Client: My target is a bacterial CheX-like chemotaxis phosphatase domain-containing protein: MSDSQREFMQQVSKVIVETVCSTVNTLFSIPLKSEEVAGIDKICDSDFICLVRLHDGEETATVRYGFEYSLMRRLVTAVYSEEMANDKAVLQDAGSEVANIVTGKVKEFINAQGHNLTADIPATIEGPFNEEEHDQTIDLIFYNAEDHLVVDVELGFSGADKSAAR

The starting nanobody, numbered sequentially, is: QVQLQESGGGLVQAGGSLRLSCAASGRGVNAYAMAWFRQTPGKEREFVAAIALEYGFTLYADSVKGRLTISRGNAKNTVSLQMNVLKPDDTAVYYCAAKSSPFSGGLDYWGQGTQVTVSS

Here is the predicted structure of the unmutated complex.
């Protein structure tokens, strides 16, 4: 991996950390710490995964969010009600909304570097999903004493700066 | 005492649209979140959509995703529900509910409901 590509991946990672922490801490009053977890695929241990694809034809990226139902129950209860937190579909939709917010900021950052990615609507899946083979991944865990949230990114392109003006 | 008032219900043809509104009123009212539920006779009430008013964070039931949109209204403590591509299965009494405090255990206040009827 080139030095410029490594620096790009670190910047994407920083955007994710800032956005996840701001979203979860500010909106739900649940403080999380973050750590990059090289060589460990913790997302397979999640209760459900929200997946968002970014694409522009040739360039692709996949952002996956591994959620625990226990964390999502706390989020929905804090904002809405315990009654709503008993609905599994509601918990999955809360995960999709977090995924939308975070991926939106990631897309904004990447496109500011000259790319033209479009984000798909988040898909919710349970259990393992097919991996695309990519050389460039980011793996992050967010945690406190009770909770875990995993985010990973698979980039199918070089992040070299491109002019967005044309 | 907080009161919730729904409006905008009525009869509409399948494929049509309606916009429901709900306002929370009363001395010192400060709704933290507002939600829509619906109920048909003989069934338990069903969650439709919710919004956290300060932050705009939204939730939807699977059955209404892509067709119904909850949003904050123009006035404080108000929400609206834009209902598009309506189906006969959307026929129900729609209730507005509010969470008045981040520390309450749930949706504390409920409106009296507004009837939505979708004809085939």
């Amino acid at each position: 991996m080139s030095d410029s590509q490594r620096e790009f991946m670190q910047q994407v990672s920083k955007v994710i950390v800032e956005t996840v922490c701001s979203t979860v801490n500010t909106l739900f009053s649940i403080p999380l710490k973050s750590e990059e977890v090289a060589g460990i695929d913790k997302i397979c241990d999640s209760d459900f995964i929200c997946l968002v694809r970014l694409h522009d034809g040739e360039e692709t990226a996949t952002v996956r969010y591994g959620f625990e139902y226990s964390l999502m129950r706390r989020l929905v209860t804090a904002v809405y009600s315990e009654e709503m937190a008993n609905d599994k579909a509601v918990l999955q939709d809360a995960g999709s909304e977090v995924a939308n917010i975070v991926t939106g900021k990631v897309k904004e950052f990447i496109n500011a570097q000259g790319h033209n990615l479009t984000a798909d609507i988040p898909a919710t899946i349970e259990g393992p999903f097919n991996e695309e083979e990519h050389d460039q991944t980011i793996d992050l865990i967010f945690y406190n004493a009770e909770d875990h949230l995993v985010v990973d990114v698979e980039l199918g392109f070089s992040g070299a700066d491109k002019s967005a003006a044309r | 005492q907080v009161q919730l008032q729904e409006s905008g219900g009525g009869l509409v043809q399948a494929g049509g649209s309606l916009r429901l509104s709900c306002a929370a009123s009363g001395r010192g009212v400060n709704a933290y979140a507002m939600a829509w539920f619906r109920q048909t006779p003989g069934k338990e009430r069903e969650f439709v959509a919710a919004i956290a008013l300060e932050y705009g964070f939204t939730l939807y039931a699977d059955s209404v995703k892509g067709r119904l949109t909850i949003s904050r209204g123009n006035a404080k403590n108000t929400v609206s529900l834009q209902m598009n591509v309506l189906k006969p299965d959307d026929t129900a009494v729609y209730y507005c509910a509010a969470k008045s405090s981040p520390f309450s255990g749930g949706l504390d206040y409920w409106g009296q409901g507004t009837q939505v009827t979708v004809s085939s």

Where is the site?

Consultant: It is mostly helical, around target residues Leu27, Val79, Tyr80, Asp93 and Glu97. All structures and outcomes here are computed by a model, not measured. Each design is compared with the baseline, the best one so far.

Client: What does A33S do in the binder's CDR1?

Consultant: The predicted effect is negative. Ala33 packs against the target's Tyr80, and with serine the model finds no reliable pose. A hydroxyl may suit this nonpolar contact poorly.

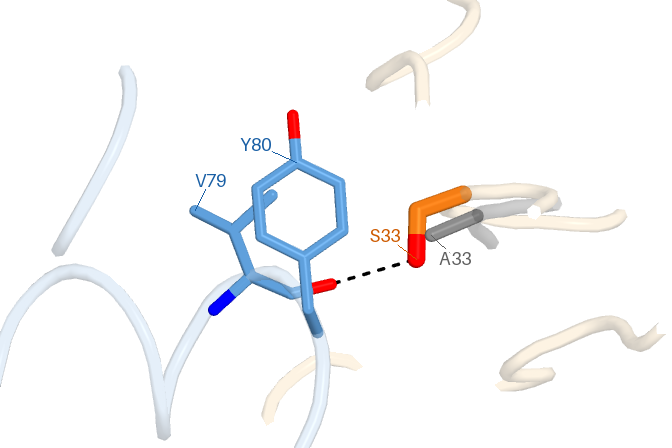
A33S beside target Val79 and Tyr80, with the old side chain gray, the new orange and target residues blue. Here and below, any dashes link polar atoms that lie close in one sampled model; the text goes by what most predictions agree on, which may be fewer bonds.

Client: And F57R, in CDR2?

Consultant: It is predicted to be very harmful. Phe57 nestles among target residues including Leu27, Phe28, Tyr80, Val98 and Ile101. Arginine gives no dependable pose, probably because this greasy pocket resists a charge.

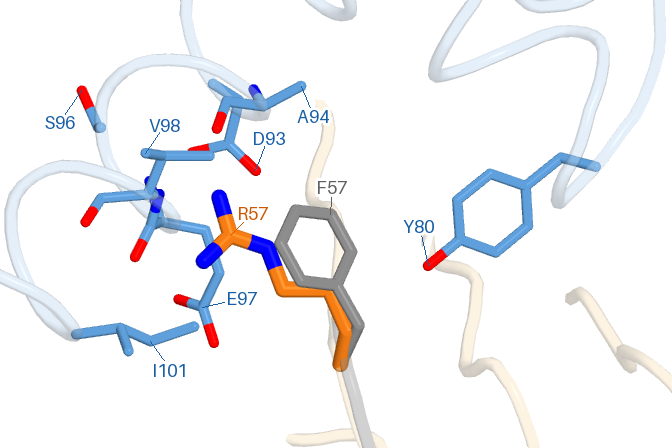
F57R overlaid on the baseline pose, near target Tyr80, Glu97 and Ile101.

Client: What about K99F/G106W/L107T in CDR3?

Consultant: That design is far less likely to bind, by the model. Lys99 donates hydrogen bonds to the target backbone at Ala78 and Tyr80, which phenylalanine's ring cannot do, while Gly106 and Leu107 only graze the target. No convincing pose emerges, and no single substitution can be blamed.

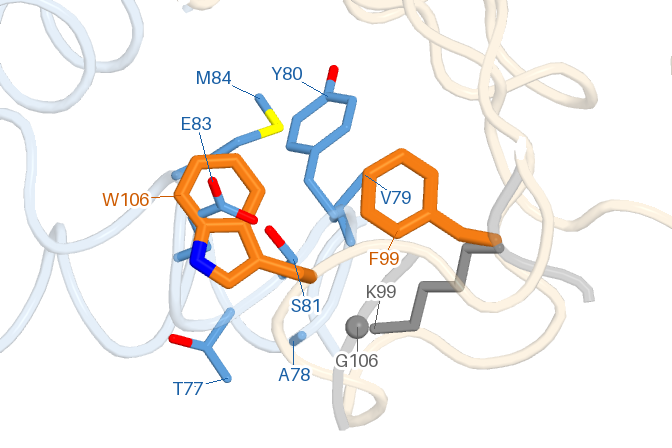
K99F and G106W overlaid on the baseline pose, near target Ala78, Tyr80 and Ser81.

Client: G106P on its own?

Consultant: The predicted effect is strongly negative. Gly106 merely brushes the target's Tyr80 and Ser81, so contacts don't explain why the pose becomes uncertain. Proline may distort the loop.

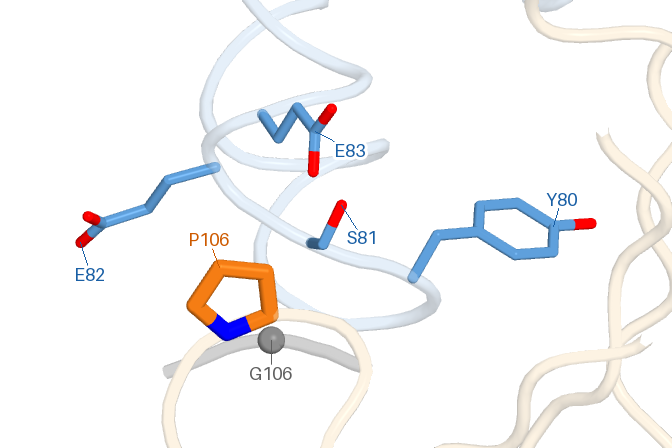
G106P overlaid on the baseline pose, near target Tyr80 and Ser81.

Client: How does Y55I/F103G/S104G fare?

Consultant: It is more likely to bind, by the model, and becomes the baseline. In CDR2, Ile55 keeps the tyrosine's contact with target Leu27. In CDR3, where neither old residue had a steady contact, Gly103 hydrogen-bonds backbone to backbone with target Ala78, and Gly104 grazes Thr77. The binder's Tyr32 also gains a hydrogen bond to Leu27's backbone, and its Thr58 backbone gains one to Glu97. The glycines may let the loop settle closer, but the credit belongs to the set.

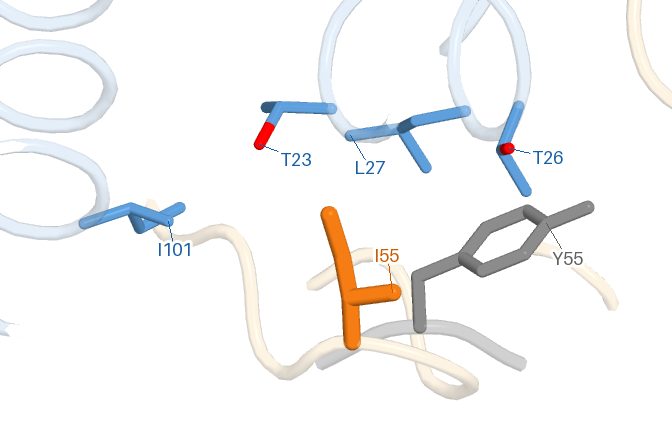
Y55I beside target Thr23, Thr26, Leu27 and Ile101.

Client: What happens with L59M in CDR2?

Consultant: The model predicts it to be very harmful. Methionine keeps leucine's contacts with target Val76 and Tyr80 but trades Asp93 and Ala94 for Val90. Branched leucine seems to fit that helix better.

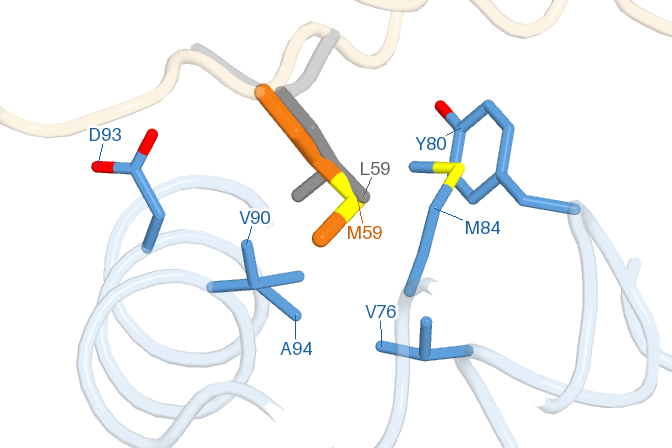
L59M among target Val76, Tyr80, Val90, Asp93 and Ala94.

Client: And T58G next door?

Consultant: Binding becomes much less likely, by the model. The backbone hydrogen bond to target Glu97 disappears, leaving only glancing contacts. Glycine could still form that bond, so its flexibility may be loosening the strand.

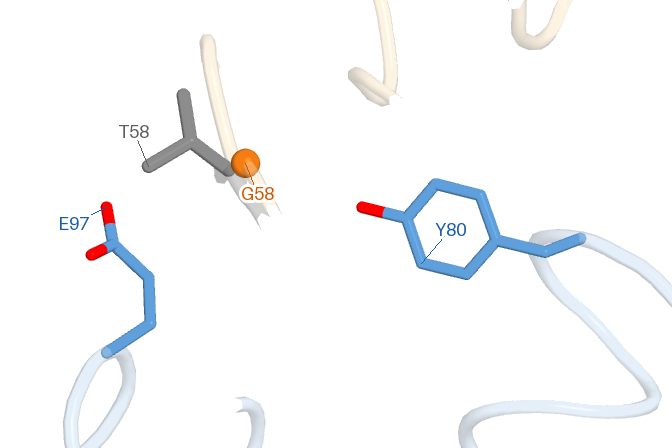
T58G near target Tyr80 and Glu97.

Client: What about F57L?

Consultant: Its predicted effect is strongly negative. Leucine still touches target Phe28, Tyr80 and Glu97 but loses Leu27, Leu75, Ala94, Val98 and Ile101, and Thr58's hydrogen bond goes too. Being hydrophobic is apparently not enough without the ring's size and shape.

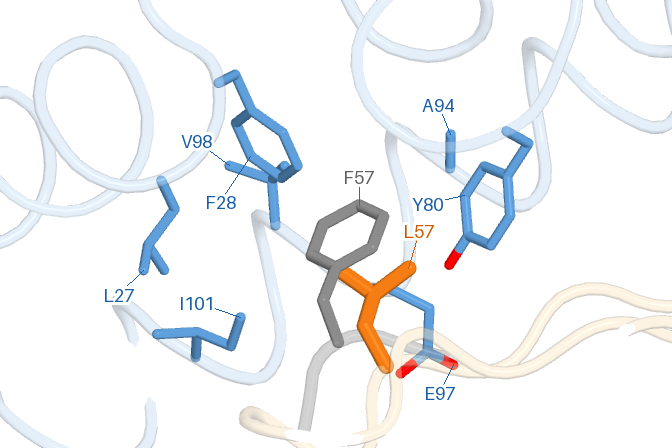
F57L among target Leu27, Phe28, Tyr80, Val98 and Ile101.

Client: How about A33L/I55M/L107F, across the three CDRs?

Consultant: The combination is predicted to be very harmful. In the baseline, Ala33 rests on target Tyr80, Ile55 rests on Leu27, and Leu107 hardly makes contact. The new design has no trustworthy pose. Crowding at position 33 is possible, but untested alone.

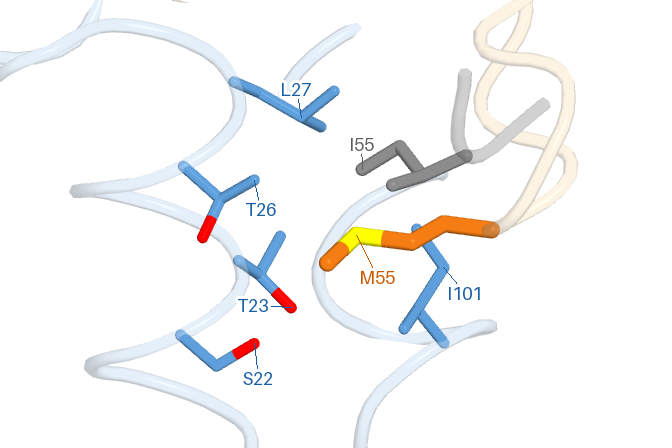
I55M near target Thr23, Thr26, Leu27 and Ile101.

Client: What does A52E do in CDR2?

Consultant: It is predicted to be helpful, and joins the baseline. The backbone hydrogen bond to target Tyr80 remains, and the longer side chain now reaches Leu27 and Val79. No salt bridge appears, so the gain probably comes from packing by glutamate's carbon stem.

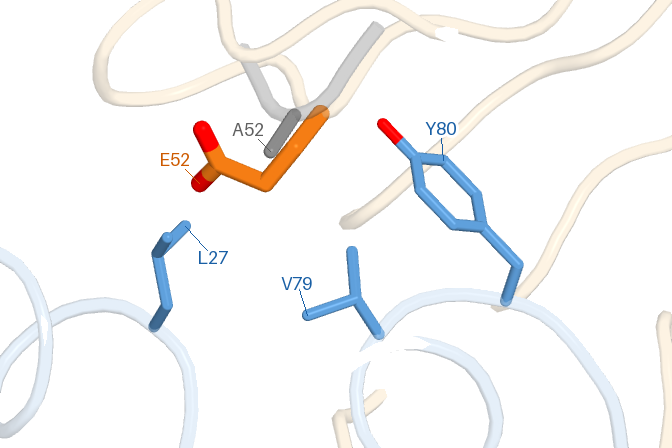
A52E beside target Leu27, Val79 and Tyr80.

Client: And G56L/K99R/L107I?

Consultant: Here the predicted effect is negative. Leu56 in CDR2, like the glycine, only skims target Glu97. Arg99 keeps lysine's hydrogen bonds to the Thr77 and Tyr80 backbone and adds packing on Val79, but loses the bond to Ala78. Ile107 drops leucine's faint contacts. Any of these could contribute.

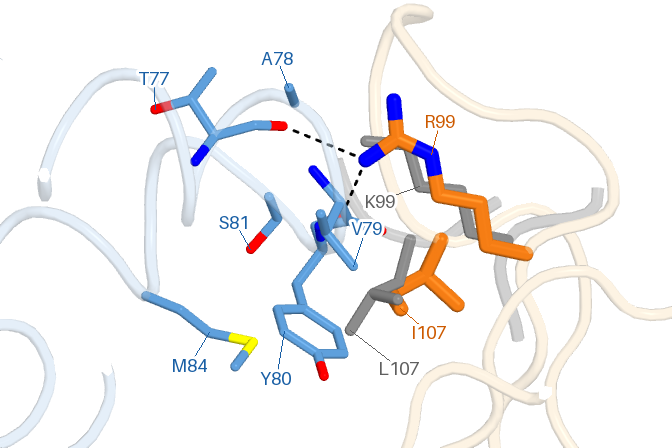
K99R and L107I near target Thr77, Ala78, Val79 and Tyr80.

Client: What about E52F?

Consultant: The design is much less likely to bind, by the model. Glu52 lies against target Leu27 and Val79, whereas phenylalanine yields no credible pose. A space that takes alanine or flexible glutamate may be too narrow for a ring.

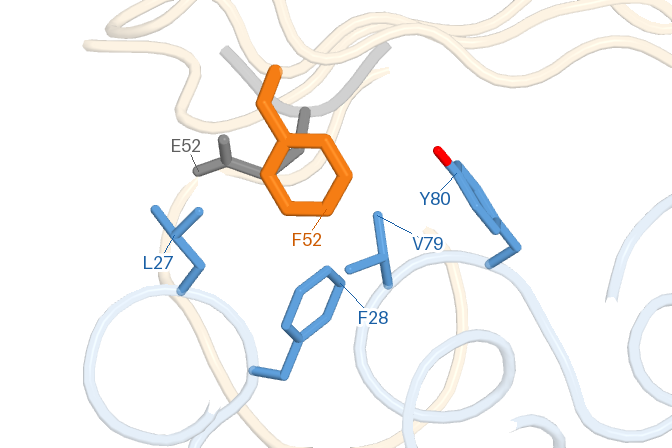
E52F beside target Leu27, Phe28, Val79 and Tyr80.

Client: How does Y32F/A33G/I55L do?

Consultant: The predicted effect is sharply negative. Phenylalanine lacks the hydroxyl Tyr32 can offer target Leu27's backbone, glycine removes the methyl against Tyr80, and leucine reshapes Ile55's contact with Leu27. The pose becomes unreliable, and their effects cannot be separated.

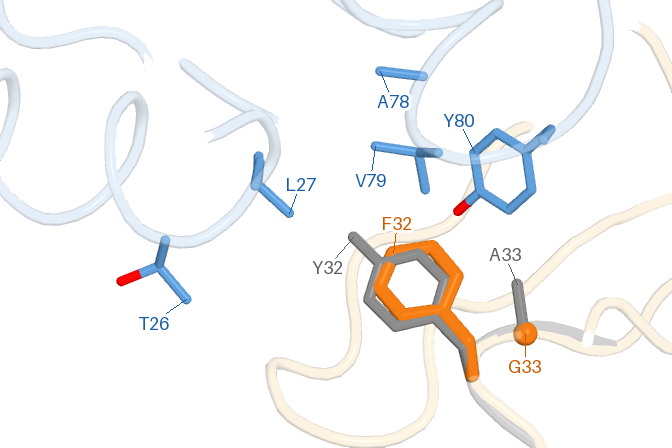
Y32F and A33G overlaid on the baseline pose, near target Leu27, Val79 and Tyr80.

Client: And Y32N/A33L/G103L?

Consultant: Together they are predicted to be very harmful. Asparagine removes the ring against target Val79, while leucines add bulk where Ala33 meets Tyr80 and Gly103 bonds to Ala78. Each could help explain why the model cannot place this design with confidence.

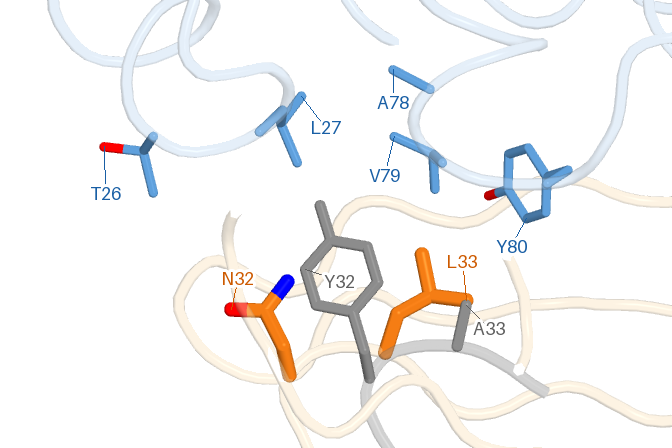
Y32N and A33L near target Leu27, Val79 and Tyr80.

Client: What does A50L/L107F do?

Consultant: This pair is predicted to be helpful and is kept. In CDR2, Leu50 extends alanine's contact with target Tyr80 to Val79, while Phe107 packs on Tyr80, which leucine only grazed. The binder's Phe47 shifts from Met84 to Tyr80, Ile55 reaches Ile101, and Phe57 reaches Val79, although Ala33 leaves Tyr80 and Phe37 leaves Met84. Fuller enclosure of Tyr80 may explain the gain, but neither substitution is tested alone.

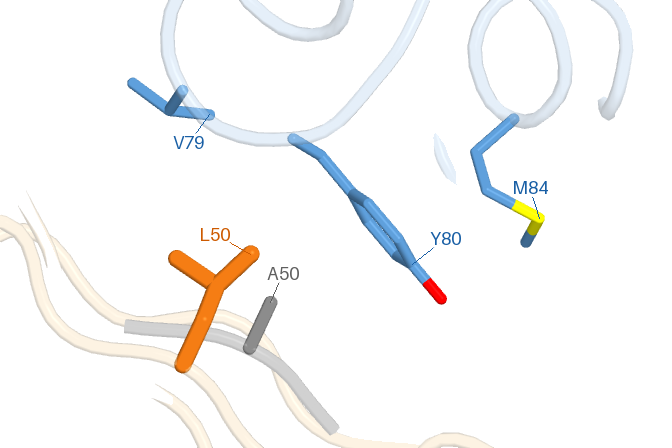
A50L beside target Val79, Tyr80 and Met84.

Client: Which design is best overall?

Consultant: The one carrying A50L/A52E/Y55I/F103G/S104G/L107F. By the model, it is far more likely to bind than the start, with a confidently predicted interface: QVQLQESGGGLVQAGGSLRLSCAASGRGVNAYAMAWFRQTPGKEREFVALIELEIGFTLYADSVKGRLTISRGNAKNTVSLQMNVLKPDDTAVYYCAAKSSPGGGGFDYWGQGTQVTVSS

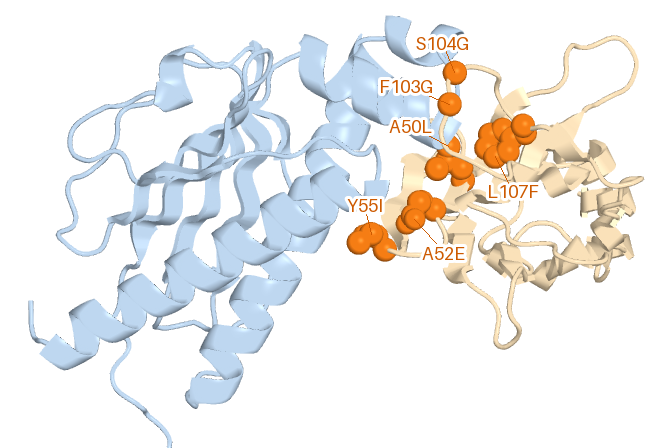
The final complex, with the target pale blue, the binder pale orange and side chains that differ from the start as orange spheres.

Client: So what does this target want from a binder?

Consultant: The predictions favor hydrophobic packing around the target's Val79 and Tyr80, supplied by Tyr32, Phe47, Leu50 and Phe107. They favor an aromatic ring at binder position 57, in the pocket lined by Leu27, Val98 and Ile101, with Ile55 and a slender Glu52 against Leu27 and with Leu59 on Asp93 and Ala94.

Polar anchors complete the interface: binder Lys99 and the glycines at 103 and 104 bond to the target backbone from Ala78 to Glu82, Thr58 bonds to Glu97, and Lys65 forms a salt bridge with Asp93.

The predictions disfavor a charged or smaller residue at binder position 57, a ring at 52, glycine at 58, methionine at 59, proline at 106 and serine at 33. Every design that changes Tyr32 or Lys99 also fares worse, though always alongside other substitutions.